Designing a minibinder for the edge of a CBM21 beta sheet

The edge of a beta sheet poses a mixed chemical problem. Its backbone groups give up bonds to water when buried, and the side chains around them range from greasy to charged. Our target presents such a surface: the CBM21 domain of zebrafish protein phosphatase 1 regulatory subunit 3C-B. All structures and binding effects here are computed, not measured.

The target sequence: RNRLKKNLVCLENCIIQERSVTGTVKVSNVSFEKVVHVRITFDSWKSHTDIPCTYMNNVYGCEDVDTFSFSIDLPSFVAPHEQVEFCLSYKTHDMTYWDNNDGKNYKLV

The starting binder, 74 residues long: SFFFGLSAKQRGNLTPRQRIIAFLLRLIHLLNRMLRAAKEEGASEGAIEYIKALIEIAQATAQFLMKQEREDRN

Predicted structure:
Amino acid sequence: RNRLKKNLVCLENCIIQERSVTGTVKVSNVSFEKVVHVRITFDSWKSHTDIPCTYMNNVYGCEDVDTFSFSIDLPSFVAPHEQVEFCLSYKTHDMTYWDNNDGKNYKLV
Amino acid sequence: SFFFGLSAKQRGNLTPRQRIIAFLLRLIHLLNRMLRAAKEEGASEGAIEYIKALIEIAQATAQFLMKQEREDRN
Repeated sequence: RNRLKKNLVCLENCIIQERSVTGTVKVSNVSFEKVVHVRITFDSWKSHTDIPCTYMNNVYGCEDVDTFSFSIDLPSFVAPHEQVEFCLSYKTHDMTYWDNNDGKNYKLV
Repeated sequence: SFFFGLSAKQRGNLTPRQRIIAFLLRLIHLLNRMLRAAKEEGASEGAIEYIKALIEIAQATAQFLMKQEREDRN
């Protein structure tokens, strides 16, 4: 995705199931130190949770791009009309980069 | 870029391959928690290496299926 060139982090895959969301995140390999989180809300950003993503070994990717995976357990109940959405953060060196889907976030509801 | 089930309205439309990918990603998360717990409890080097091997197999399988998903969409 062209977004990786601009933001250094982008959502690659996202699979939504009844009780979970799983997916992968691609980041530009610009330093050794990489911290990737999914920032998710279940209450229209009244609060949020940061879920750490896990590095995946690079079997089929190129050396310039690393892949991280995530698995988020969904709550059994979300109040009606609440927005459920997430964005991605990538902290490398002393810089933090975000993929917020061009300001719209990635919406689950 | 290959597939998105991004809304609750689309949850039931996953292919068997996509469901297997989701299962593997969840399994990788579980295995990483198990590895962390094993290290904190001082498990043997052999037990730690076994868990690492399972993670590698699950990751390689998931990446293969995601690659196949990409190729089938092209």

Each candidate applies several edits to the parent sequence, the best binder so far.

We begin with S7R+A8I+I55L. Binder Ser7 grazes target Ile16, while the other two positions make no lasting contact. If we introduce these edits, we see looser predicted binding, and the parent sequence stays. The new Ile8 nestles against target Cys14, Ile16, Phe86, Tyr106 and Leu108, but binder Arg7 sits near target Lys107. That repulsion, with the loss of a salt bridge to target Glu18 and a backbone bond to Ile16, may outweigh the packing.

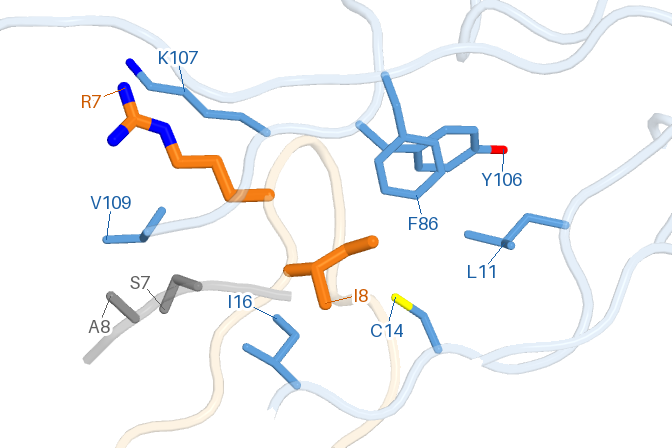
A8I and S7R near target Cys14, Tyr106 and Lys107, with old side chains gray, new ones orange and target residues blue. Dashes in these pictures mark polar contacts in a single prediction; only those that persist from model to model count as bonds in the text.

In G5N+K9M+L30R+N32D, binder Gly5 starts with a backbone hydrogen bond to target Ile16, binder Asn32 brushes target Thr54, and the others are unengaged. Once these edits are made, the binder is predicted to bind more tightly, and it becomes the parent sequence. Its strand residue Met9 lies against target Cys14, Ile16 and Tyr106, and its Asp32 against target Thr54. Flexible, nonpolar methionine plausibly suits the first patch better than lysine, though no edit is tested alone.

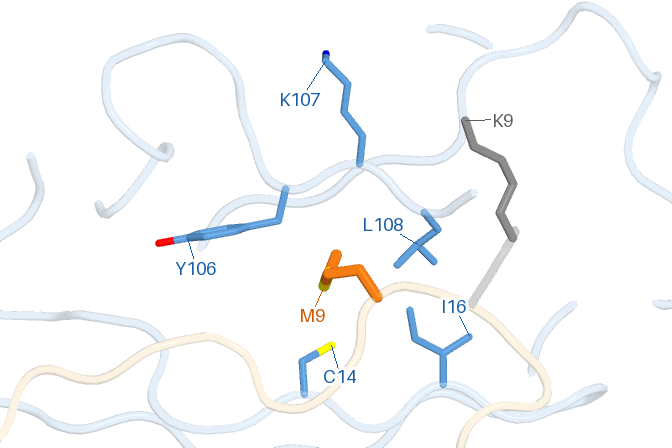
K9M beside target Cys14, Ile16 and Tyr106.

Next comes L6I+Q10D+Q59F. The binder's Leu6 is free, its Gln10 touches target Val109, and its Gln59, on the second helix, hydrogen-bonds to the backbone of target Tyr55 and Asn57. For this candidate, predicted binding is far lower. Binder Phe59 rests on target Met56 and Thr67, but its ring cannot make those bonds. Binder Gln63 also loses its hold on that loop, probably adding to the cost.

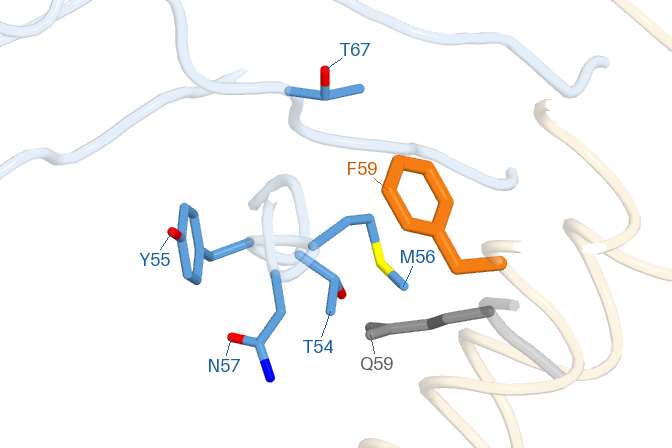
Q59F beside target Tyr55, Met56 and Asn57.

L6K+M9Y+Q63Y+K67F changes the binder's free Leu6 and packed Met9, along with its Gln63, which bonds to the backbone of target Asn57 and Val59, and its Lys67, which leans on target Tyr60. If we introduce them, modelled binding loosens. Binder Tyr9 gains backbone bonds to target Lys107 and Val109, but binder Tyr63 bonds to target Thr67 instead of the loop, and position 67 loses contact. The helix may lose more than the strand gains.

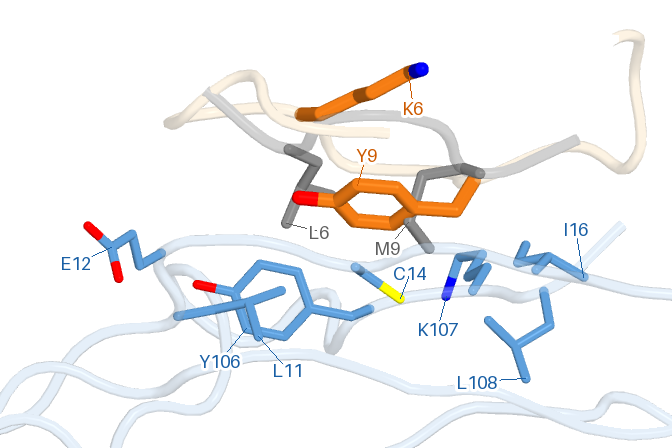
M9Y and L6K near target Leu11, Cys14, Ile16 and Tyr106.

F2N+S7R+H29E alters two unengaged loop positions and binder His29, which touches target Ser71 from the first helix. With these in place, the binder is expected to hold more tightly, and all three carry forward. Its Glu29 keeps the same contact, while its Asn2 and Arg7 only skim target Arg1 and Cys14. The contacts do not explain the gain.

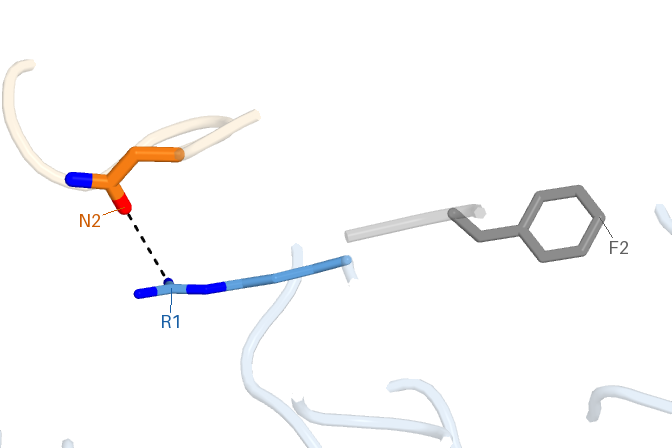
F2N near target Arg1.

Of the binder residues changed in R11D+A43E+I57A, only Arg11 touches the target, at Ile16. Predicted binding is about steady, so the parent sequence stands. The binder shifts, leaving all three new residues out of contact. Fresh packing by its N-terminal loop may offset a lost hydrogen bond to target Gln17.

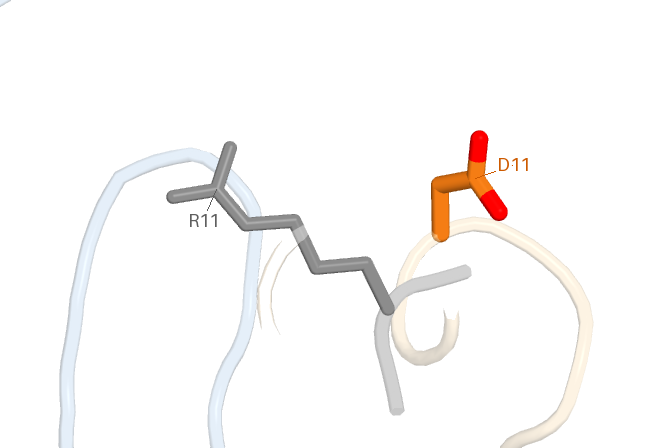
R11D, with no target residue close enough to draw.

F4E+R11D+E29H replaces residues resting on target Glu12, Ile16 and Ser71, respectively. If we introduce it, we see slightly looser predicted binding. The pose moves, position 4 loses contact, and position 29 keeps its partner. Binder Asp11 now approaches target Glu18, so repulsion may contribute.

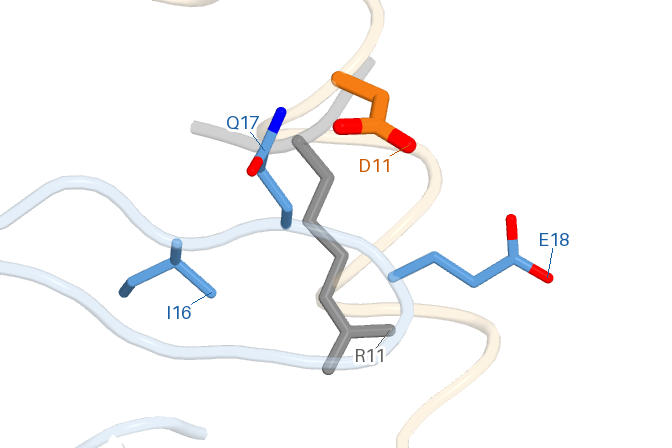
R11D near target Ile16, Gln17 and Glu18.

In A8I+E40A+A43E+A62L, only binder Ala8 starts in contact, against target Cys14. Once edited, the binder grips more tightly in the model and becomes the parent sequence. Its Ile8 pairs backbone to backbone with target Glu12 and Cys14, its Gln10 adds a backbone bond to that cysteine, and its Leu62 meets target Met56. Better strand pairing and nonpolar packing are likely reasons. A8I also appeared in the first candidate, so its value may depend on context.

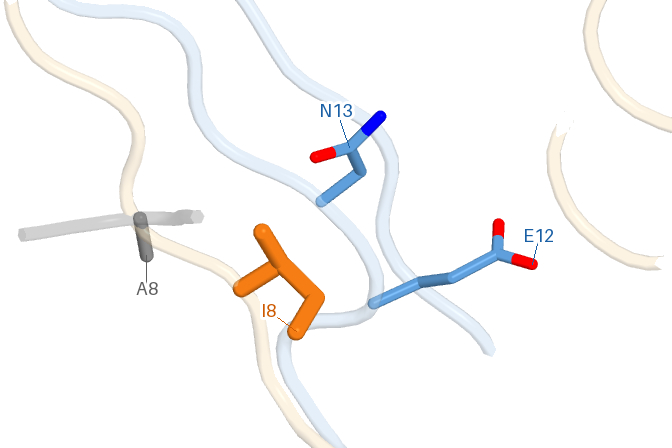
A8I beside target Glu12 and Asn13.

S1L+E29S+R30N changes the binder's free first residue, its Glu29 on target Ser71, and its Arg30, now salt-bridged to target Asp73. For these edits, predicted binding is probably lower, and they are dropped. Binder Ser29 keeps its contact, but positions 1 and 30 find no partner. Losing the charge pair is a plausible cost.

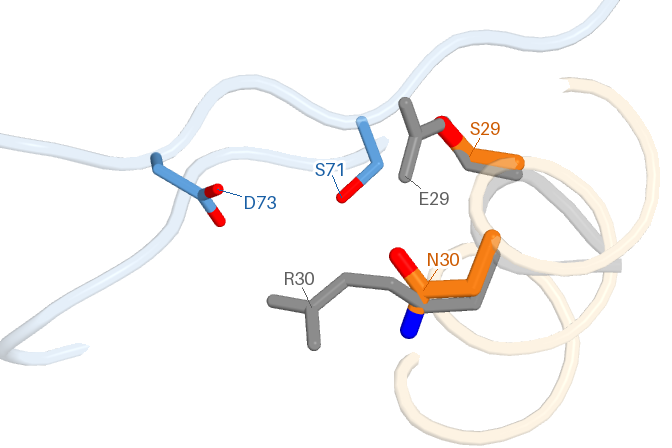
E29S and R30N near target Ser71 and Asp73.

Q10S+E29H+D32N+M66L edits four engaged positions, which meet, in order, the target's Cys14 and Ile16 backbone, Ser71, Thr54, and Asn13 with Thr24. If we introduce it, computed binding weakens. Binder Ser10 preserves the pairing and binder His29 bonds to target Ser69, but the hydrogen bonds to target Thr54 and Tyr55, the Asn13 contact and the Arg30 bridge from binder to target disappear. These scattered losses may add up.

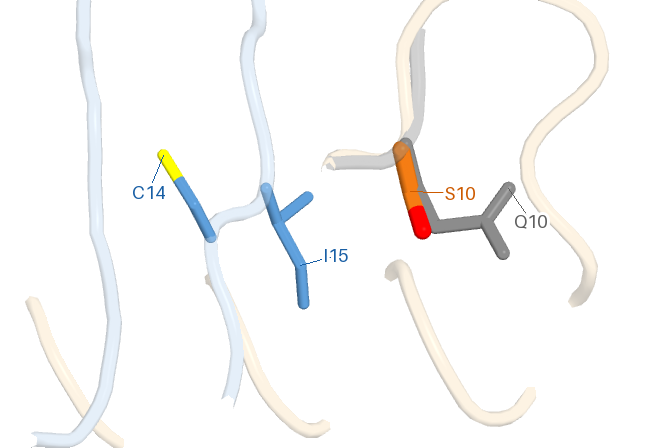
Q10S beside target Cys14 and Ile15.

F3Y+F4K+Q63S replaces the binder's free Phe3, its Phe4 at the fringe of target Arg1, and its loop-binding Gln63. Once changed, the binder is predicted to bind about as before, and the parent sequence is kept. Its Lys4 pairs with target Asp102 but nears the positive target Arg3, while its Ser63 bonds to the backbone of target Asn58. A small polar residue seems tolerable at 63, at least in this company.

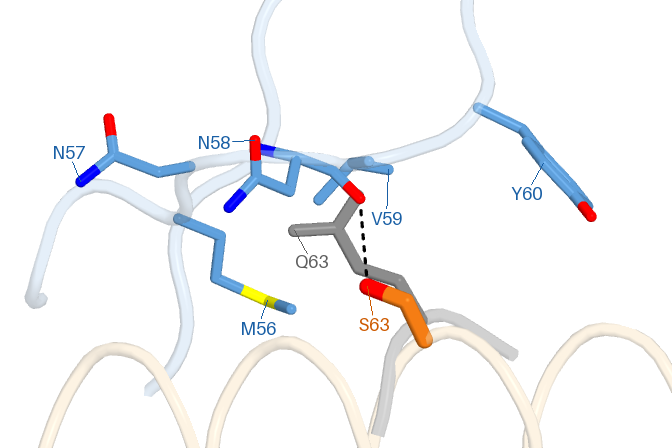
Q63S beside the target loop from Met56 to Tyr60.

M9V+Q10S+L14T+Q59V alters two binder strand residues lying along target Cys14, plus binder Leu14, on target Ile15 and Gln17, and the binder's loop-bonding Gln59. For this set, predicted binding is far lower. No reliable pose emerges, so we can only suspect that shorter side chains sacrifice both packing and hydrogen bonds.

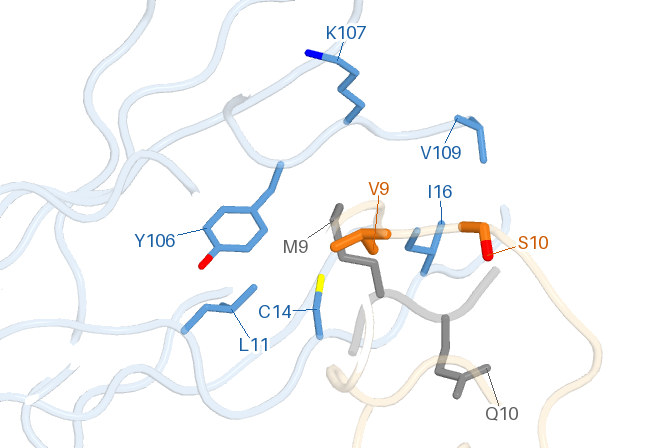
M9V and Q10S with target Cys14, Ile16 and Tyr106.

N5L+I8K+Q63N+F64I changes the binder's free Asn5, strand-paired Ile8, loop-binding Gln63 and its Phe64, which grazes target Tyr60. If we introduce these, we see much looser predicted binding. Binder Asn63 still bonds to the loop, but the pose shifts: binder Lys8 pairs with target Glu18, and binder Met9 leaves target Cys14 and Tyr106. A displaced strand is the likely problem.

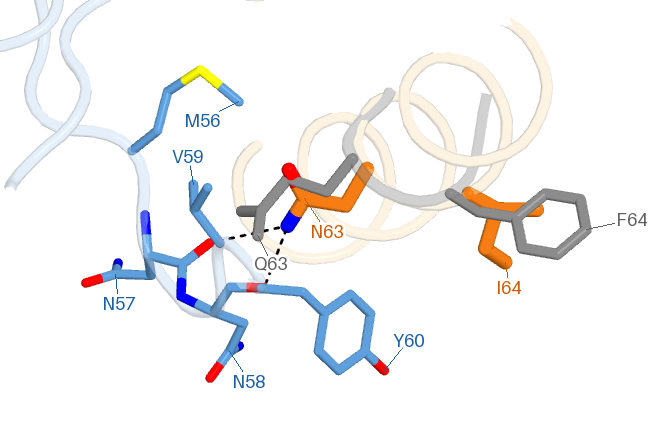
Q63N and F64I near target Asn57, Asn58, Val59 and Tyr60.

I8T+A22F+Q59Y+K67W revisits the paired strand and the loop-facing positions 59 and 67, and enlarges binder Ala22, which sits on target Ile15. With these edits, the binder is predicted to bind far more loosely. There is no trustworthy pose to explain why, though three added aromatic side chains could crowd the interface.

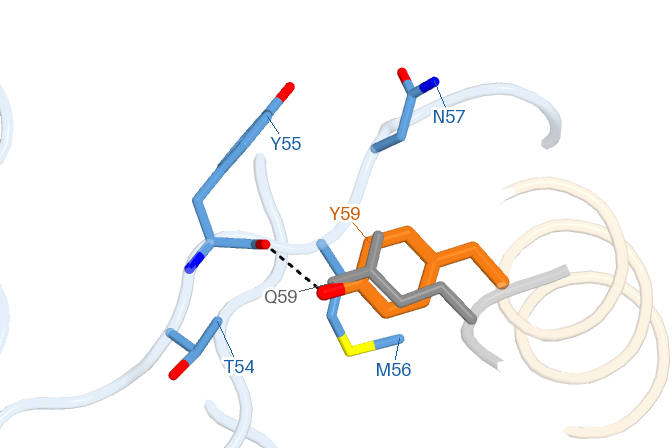
Q59Y with target Tyr55, Met56 and Asn57.

The best design combines G5N+K9M+L30R+N32D, F2N+S7R+H29E and A8I+E40A+A43E+A62L. It has a confidently modelled interface and is predicted to bind far better than the start.

Its sequence: SNFFNLRIMQRGNLTPRQRIIAFLLRLIERLDRMLRAAKAEGESEGAIEYIKALIEIAQATLQFLMKQEREDRN

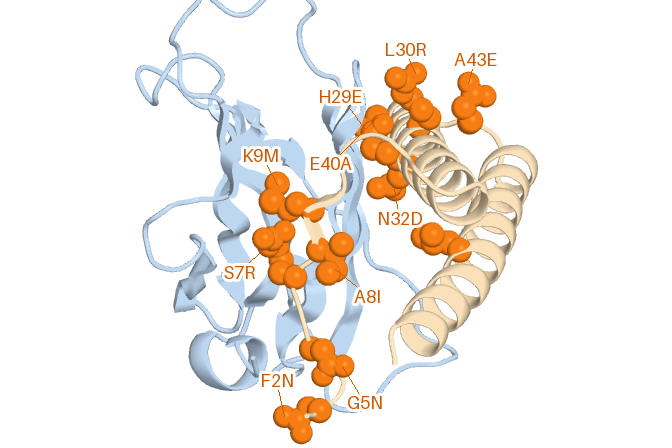
The final complex, with the target pale blue, the binder pale orange and side chains that differ from the start as orange spheres.

The predictions favor a binder whose residues 8 to 10 pair with the target backbone from Glu12 to Ile16, with isoleucine at 8 and a nonpolar side chain such as methionine at 9 against target Cys14 and Tyr106. Nonpolar binder residues at 14, 21 and 22 cover target Ile15. On the first helix, the favored set is glutamate at 29, aspartate at 32 bonding to target Thr54, and arginines at 30 and 33 facing target Asp73. On the second, it is leucine at 62 on target Met56, lysine at 67 on target Tyr60, and side chains that hydrogen-bond to the loop backbone: glutamine at 59 and glutamine or perhaps serine at 63.

Because edits come in groups, these preferences are inferences, but every candidate that replaces binder Gln59 fares far worse. The predictions argue against aromatic or greasy residues there, like charges near target Lys107 or Glu18, and new contacts bought at the expense of strand pairing.